# Nanobody substitutions against an Alcaligenaceae helix-turn-helix protein

The surface this nanobody covered was mainly two helices of its target, a helix-turn-helix protein from Alcaligenaceae. The one near the C-terminus offered leucine and methionine flanked by charged side chains, and an earlier helix and its adjoining loop completed the site. All structures and outcomes here were computed by a model, and none was measured in a laboratory.

Target sequence (possibly one domain): MAEKKKSPEKGAVAGRRTANSTPIFTGTRSPRHVRVLQALMVLRKLTREELDRVAGASNGPDVVRQLRGKGLAVPCNLLPRIDRDGRPCEVGEYSLTPADRRAIVGWLKRQMLVEAGS

Starting nanobody: EVQLVESGGGLVQPGGSLRLSCAASGYPVSSRVNGWYRQAPGKGREFVAAILNEGVIVYADSVKGRFTISRDNSKNTVYLQMNSLRAEDTAVYYCAAVRLDRPGDSYWGQGTQVTVSS

Here is the predicted structure of the unmutated complex.
Amino acid sequence: MAEKKKSPEKGAVAGRRTANSTPIFTGTRSPRHVRVLQALMVLRKLTREELDRVAGASNGPDVVRQLRGKGLAVPCNLLPRIDRDGRPCEVGEYSLTPADRRAIVGWLKRQMLVEAGS
Amino acid sequence: EVQLVESGGGLVQPGGSLRLSCAASGYPVSSRVNGWYRQAPGKGREFVAAILNEGVIVYADSVKGRFTISRDNSKNTVYLQMNSLRAEDTAVYYCAAVRLDRPGDSYWGQGTQVTVSS
């Protein structure tokens, strides 16, 4: 009765267009992911530059892509700006949806239950 | 050597309040996830509340709105303010220091008894 899929190493199987393209967030052990998620929970919004700093790498958007692959939305709101040369540009600002927050809190609670006992 | 020492337990009437303290030594409280757990007679240990490295707070549903976790880094101490206490809150309360990236790498106090008499 249990799902016995231990390791989905068969991943290259091209699927039909089924409605199973939205994974449910089950957590992460990546220290970069954990830092980014905590910062988004506390600060509510992160610019691209802040995201890079929190992740500890020059590729903060790749961390967000990984989190999205794990089932979080992590929307990026593009804010219009005028650069120093007077040209229009956009600055990305990352946040968590209410559903993202519920998923992260759910994961944290499960981790705390694991620590409570065997 | 890491030590966690709980205090502040006691006997209280329903509707009353208690404040638990967890004095930590051997590590900075800000370097781990600090949690409160409880174990009622004949039951398994259950999660109550946690405060993460960056200040994210998580509560069990049964205590949300009545209990407040906090941390004083200068005293290396974690607190649990318990209000509107009920008979079902009767338990031994434990504090713990855990790591999300290394499950099972945790330290525990010896516990403090909280009794809510009806």

Numbering is sequential along each chain and follows no antibody scheme. A script chose the substitutions, applying each to the best design so far, which was also the basis for comparison.

## Step 1: P103->S

The binder's P103, in CDR3, rested against the target's R29. The P103->S variant was predicted to lose affinity and was dropped. Serine made no lasting contact, and neighboring G104 lost its backbone hydrogen bond to the target's E115. Proline's ring may have held the loop in shape.

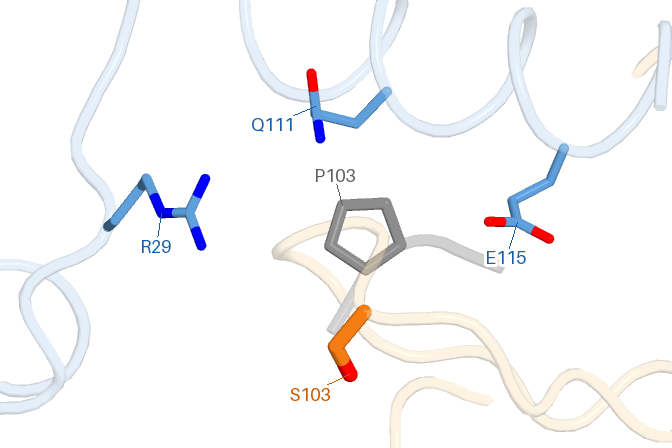
P103->S near the target's R29, Q111 and E115, with the old side chain gray, the new one orange and target residues blue. Here and below, any dashes link polar atoms that lie close in one sampled model; only those that persist from model to model count as bonds in the text.

## Step 2: L52->M/V58->F

In CDR2, L52 touched the target's Q38 and L108, and V58 its L108 and K109. The pair was expected to weaken binding and was not kept. M52 retained leucine's partners and F58 reached the target's M41, V105 and L108, but the binder's V33 and Y37 left the target's M112. That shift may have been the cost, though neither substitution could be blamed alone.

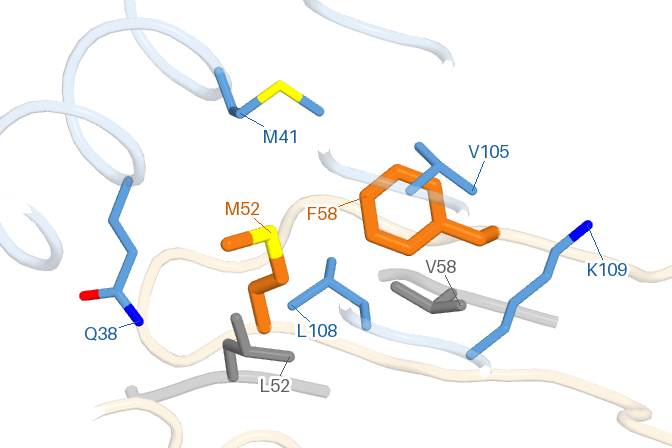
L52->M/V58->F with the target's Q38, M41, V105, L108 and K109.

## Step 3: G104->Y

The backbone of G104, in CDR3, hydrogen-bonded to the target's E115. With G104->Y, the target was predicted to find the binder a far looser partner, so glycine stayed. The model could not place the variant reliably. Perhaps the loop needed glycine's small size or unusual backbone freedom.

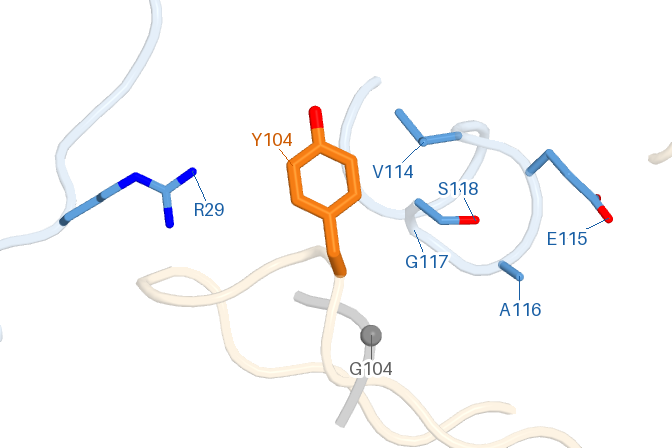
G104->Y near the target's R29 and V114 through S118.

## Step 4: P103->Y

This step put an aromatic ring where the binder's P103 met the target's R29. Predicted affinity fell steeply, and proline was retained. No dependable binding mode emerged. Since small serine had also done worse, proline's backbone constraint probably mattered, with bulk a possible further penalty.

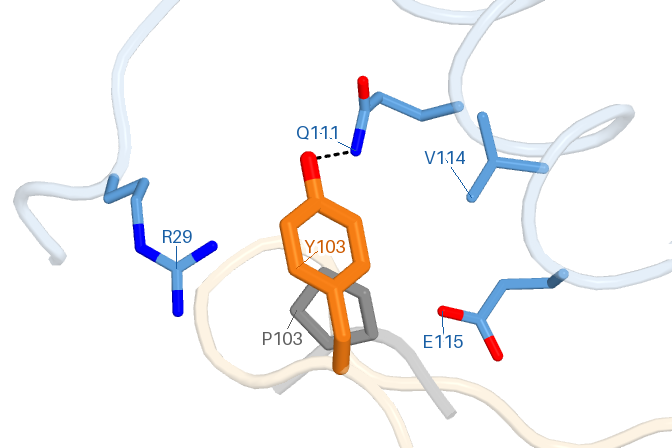
P103->Y near the target's R29, Q111, V114 and E115.

## Step 5: G104->I

Branched isoleucine replaced the CDR3 glycine whose backbone bonded to the target's E115. G104->I was predicted to strongly disfavor complex formation and was discarded. The binder's placement was again uncertain, suggesting the problem was not peculiar to an aromatic ring.

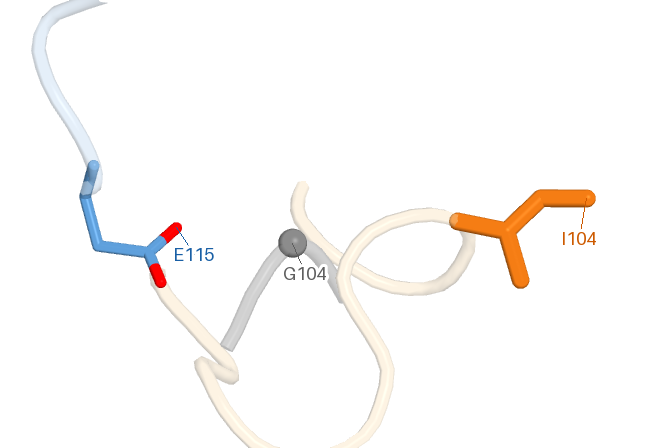
G104->I beside the target's E115, with the variant laid onto the earlier design's pose.

## Step 6: G55->D

G55, in CDR2, only grazed the target's Q38. The G55->D variant gained predicted affinity and became the best design so far. Aspartate lightly touched the target's R44 and R101, whose positive charges plausibly suited it. The binder's E54 and V56 left Q38, while its framework Y37, R45 and F47 gained contacts with the target's E115, S118 and L113, respectively.

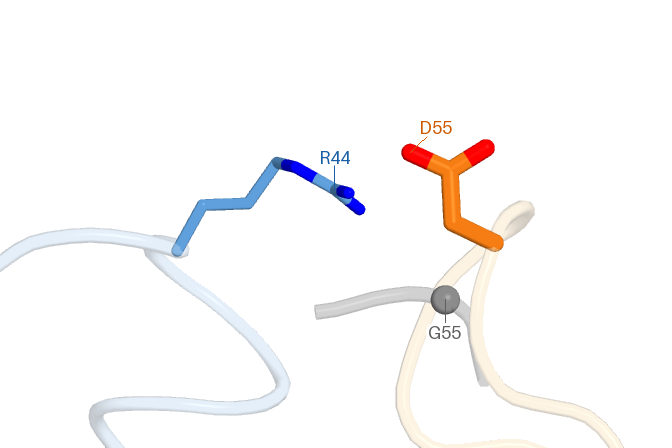
G55->D beside the target's R44, with the old binder laid onto the new pose.

## Step 7: V58->F

With D55 in place, the binder's V58 merely brushed the target's V105, K109 and M112. V58->F was expected to improve binding and was carried forward. The ring packed against V105, L108 and K109, probably filling space that valine could not. The binder's S31 also gained a backbone hydrogen bond to the target's Q38, though two hydrogen bonds elsewhere were lost. The setback in step 2 may therefore have come from M52 or from the absence of D55.

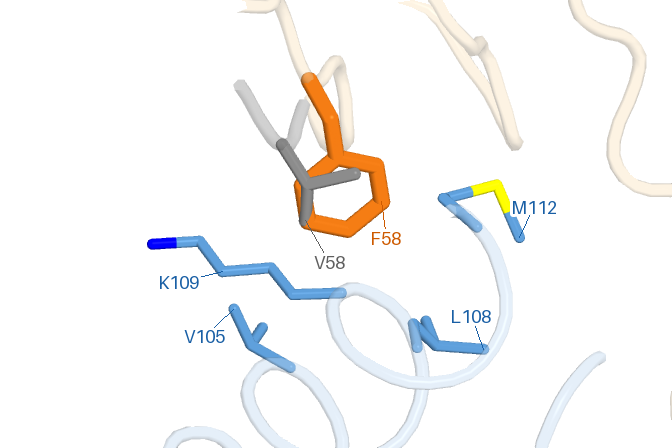
V58->F with the target's V105, L108, K109 and M112.

## Step 8: L100->Q

L100, in CDR3, bridged both target helices, touching V34, Q38, W107, L108 and Q111. With L100->Q, the modelled partnership was much looser, and leucine stayed. Glutamine made a backbone hydrogen bond with Q111 but left Q38, and the binder's D101 and P103 lost the target's P31 and R29. A polar amide likely suited this largely hydrophobic patch poorly.

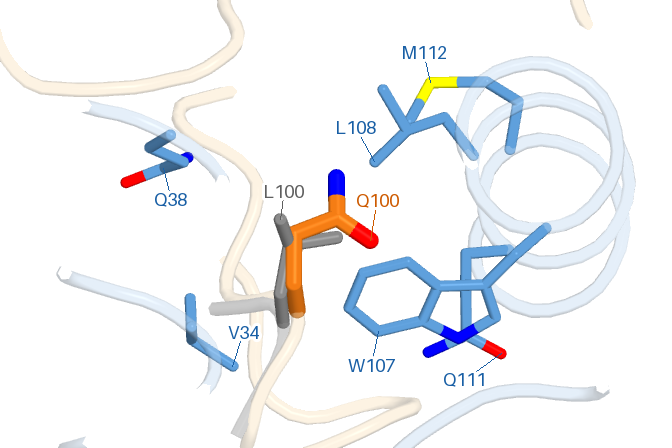
L100->Q among the target's V34, Q38, W107, L108, Q111 and M112.

## Step 9: R32->Y

R32, in CDR1, had only marginal contact with the target's Q38. Where R32->Y was made, computed affinity slipped, and the variant was set aside. Tyrosine found no stable partner, and the binder's S31 and L52 both lost Q38. Arginine may have helped indirectly by positioning those residues.

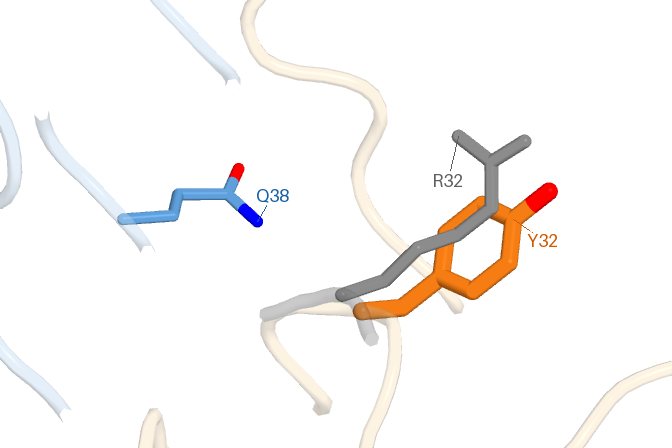
R32->Y near the target's Q38.

## Step 10: D105->G

The binder's D105, in CDR3, skimmed the target's E115 and S118. D105->G likely disfavored complex formation, according to the model, and was not adopted. Glycine still brushed E115, while the binder's D55 lost a salt bridge to the target's R44. The local contacts did not explain the result, although a second consecutive glycine may have loosened the loop.

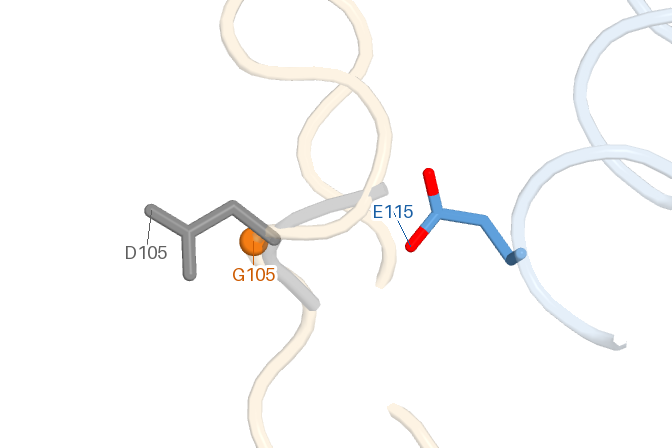
D105->G near the target's E115.

## Step 11: V29->I/N53->S

The binder's V29, in CDR1, had no consistent target contact, and N53, in CDR2, lay against the target's V42. The double variant was predicted to gain affinity and became the best design so far. I29 remained off the interface and S53 kept V42. The binder's D105 gained a backbone hydrogen bond to the target's E115, while L52 lost the target's M41. Subtle loop repositioning may have helped, but neither substitution was tested alone.

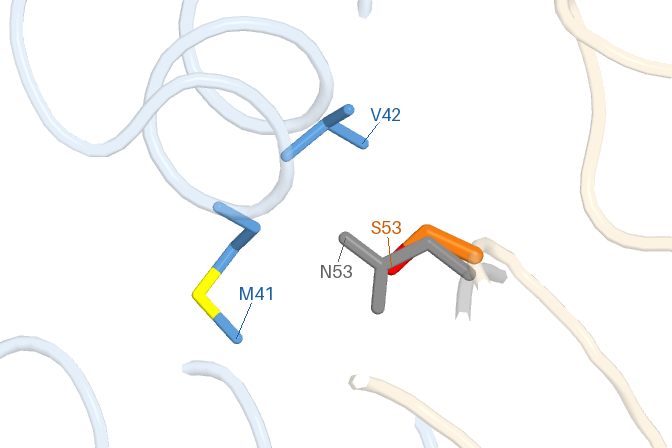
N53->S beside the target's M41 and V42.

## Step 12: S53->M/L100->F

The binder's S53 touched the target's V42, and L100 spanned the two helices. Enlarging both was expected to weaken binding greatly, and neither change was kept. M53 added the target's M41, while F100 gained its M112 but lost V34 and Q38. The binder's S31 and G104 lost backbone hydrogen bonds to the target's Q38 and E115. Added bulk at either position may have displaced the loops.

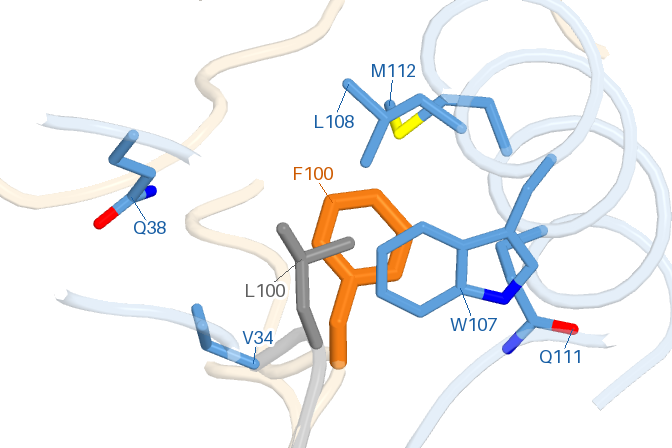
L100->F among the target's V34, Q38, W107, L108, Q111 and M112.

## Step 13: S106->T

S106, in CDR3, hydrogen-bonded to the target's E115 through both backbone and side chain. S106->T made for a looser predicted partner, so serine remained. Threonine kept only the side-chain bond, perhaps because its extra methyl shifted the backbone. A new salt bridge between the binder's D101 and the target's R35 evidently did not compensate, and the binder's L52 lost the target's Q38 and V42.

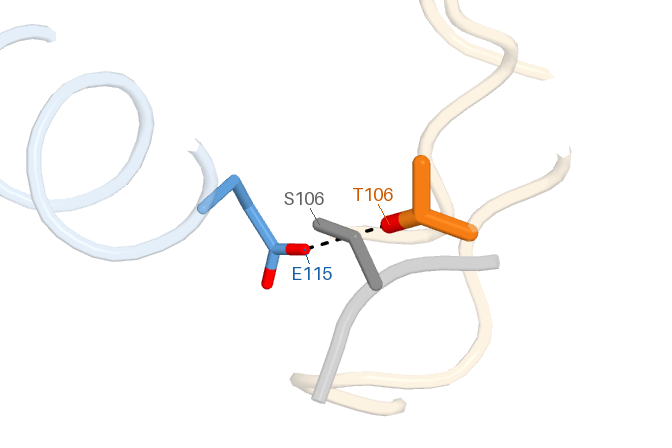
S106->T beside the target's E115.

## Step 14: V98->N/D101->Y

In CDR3, V98 packed against the target's M112 and E115, and D101 against its P31. With both replaced, modelled affinity dropped sharply, and the pair was discarded. N98 hydrogen-bonded to E115 but left M112, as did the binder's Y37, while Y101 added the target's V34. Poorer hydrophobic cover of M112 was a plausible cause, though the two effects were not separated.

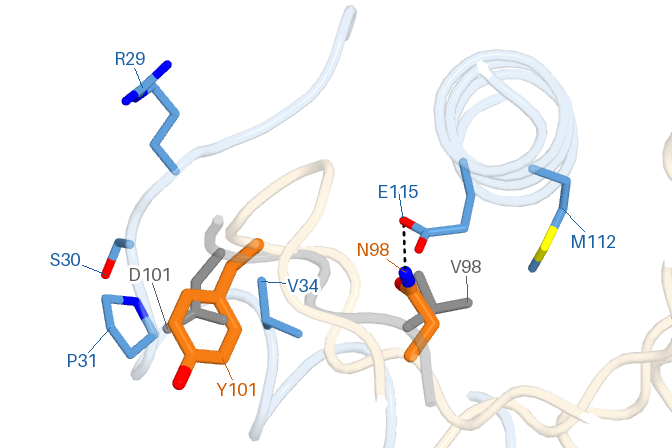
V98->N/D101->Y with the target's R29, S30, P31, V34, M112 and E115.

## Step 15: G104->N

The binder's G104 now made backbone hydrogen bonds to the target's E115 and S118. G104->N was predicted to disfavor the complex strongly and was dropped. Asparagine held no contact, and the binder's L100 and P103 lost the target's Q111 and R29. Asparagine can often adopt glycine-like backbone angles, so lack of room may have been the problem.

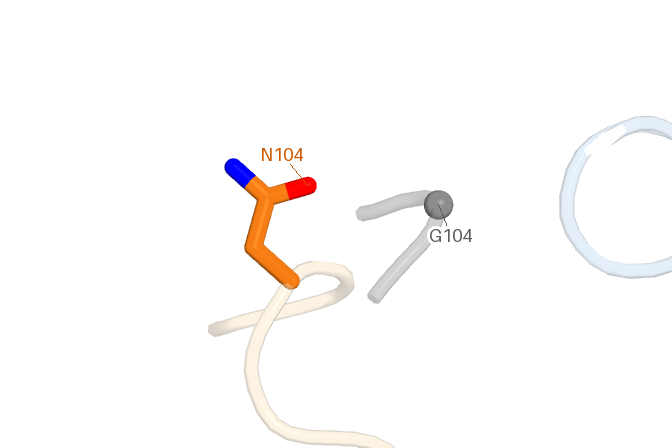
G104->N, with the old binder laid onto the new pose and no target residue close enough to draw.

## Step 16: D101->S

The binder's D101 lay against the target's P31. The D101->S variant roughly kept its predicted affinity, and the best design so far was left unchanged. Serine retained P31 and added the target's R29, suggesting that a negative charge was dispensable here.

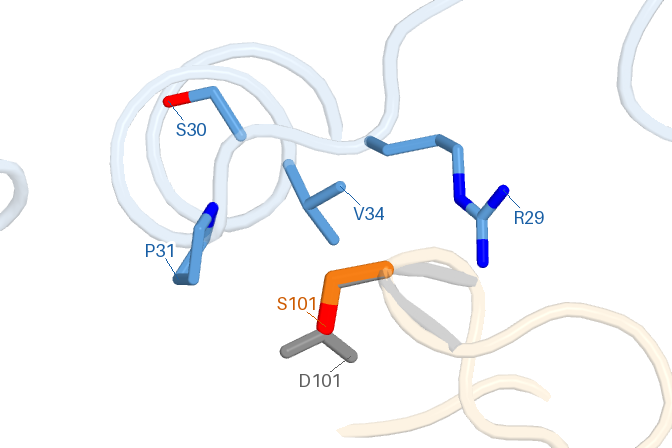
D101->S near the target's R29, S30, P31 and V34.

## Step 17: L52->Y/G104->N

The binder's L52 touched the target's Q38 and V42, and G104 bonded to its E115 and S118. The combination was expected to weaken binding severely and was not kept. The model settled on no trustworthy arrangement. N104 alone had already been very costly, so little could be inferred about Y52.

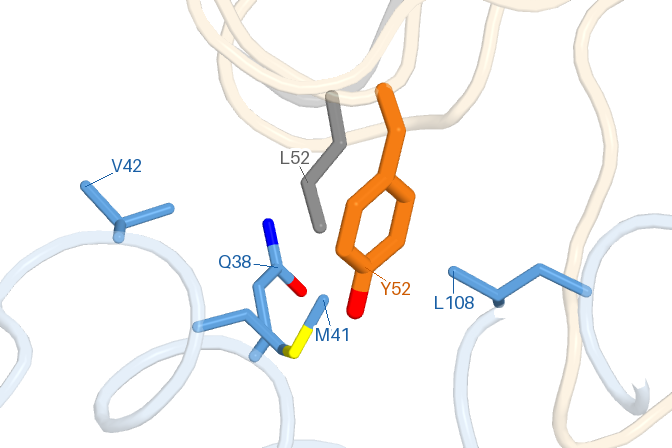
L52->Y near the target's Q38, M41, V42 and L108.

## The resulting design

The best design overall came from step 11 and carried V29->I/N53->S/G55->D/V58->F. It was predicted to bind far better than the start, with a confidently modelled interface.

Final nanobody: EVQLVESGGGLVQPGGSLRLSCAASGYPISSRVNGWYRQAPGKGREFVAAILSEDVIFYADSVKGRFTISRDNSKNTVYLQMNSLRAEDTAVYYCAAVRLDRPGDSYWGQGTQVTVSS

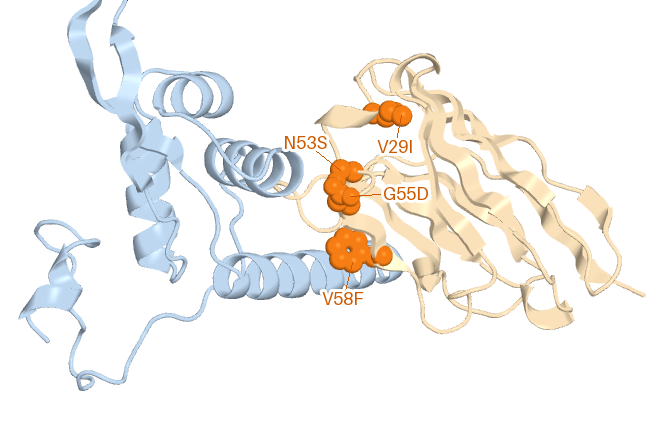
The final complex, with the target pale blue, the binder pale orange and side chains differing from the start as orange spheres.

## What the target wants from a binder

The predictions favored hydrophobic cover for the target's M112, supplied by the binder's V33, Y37, F47, A50 and V98. They also favored phenylalanine at binder position 58 against the target's L108 and K109, and leucine at 100 between the helices. In CDR2, aspartate at 55 suited the nearby target arginines, while L52, S53 and V56 covered the target's Q38, M41 and V42.

The target's E115 was best served by backbone hydrogen bonds from the binder's 104 through 106, with proline at 103, glycine at 104, aspartate at 105 and serine at 106. Position 101 tolerated serine.

The predictions argued most strongly against a side chain at binder position 104, tyrosine at 103 and glutamine at 100. They also disfavored tyrosine at 32 and threonine at 106. Phenylalanine at 100 and asparagine at 98 remained suspect, having been tried only in pairs.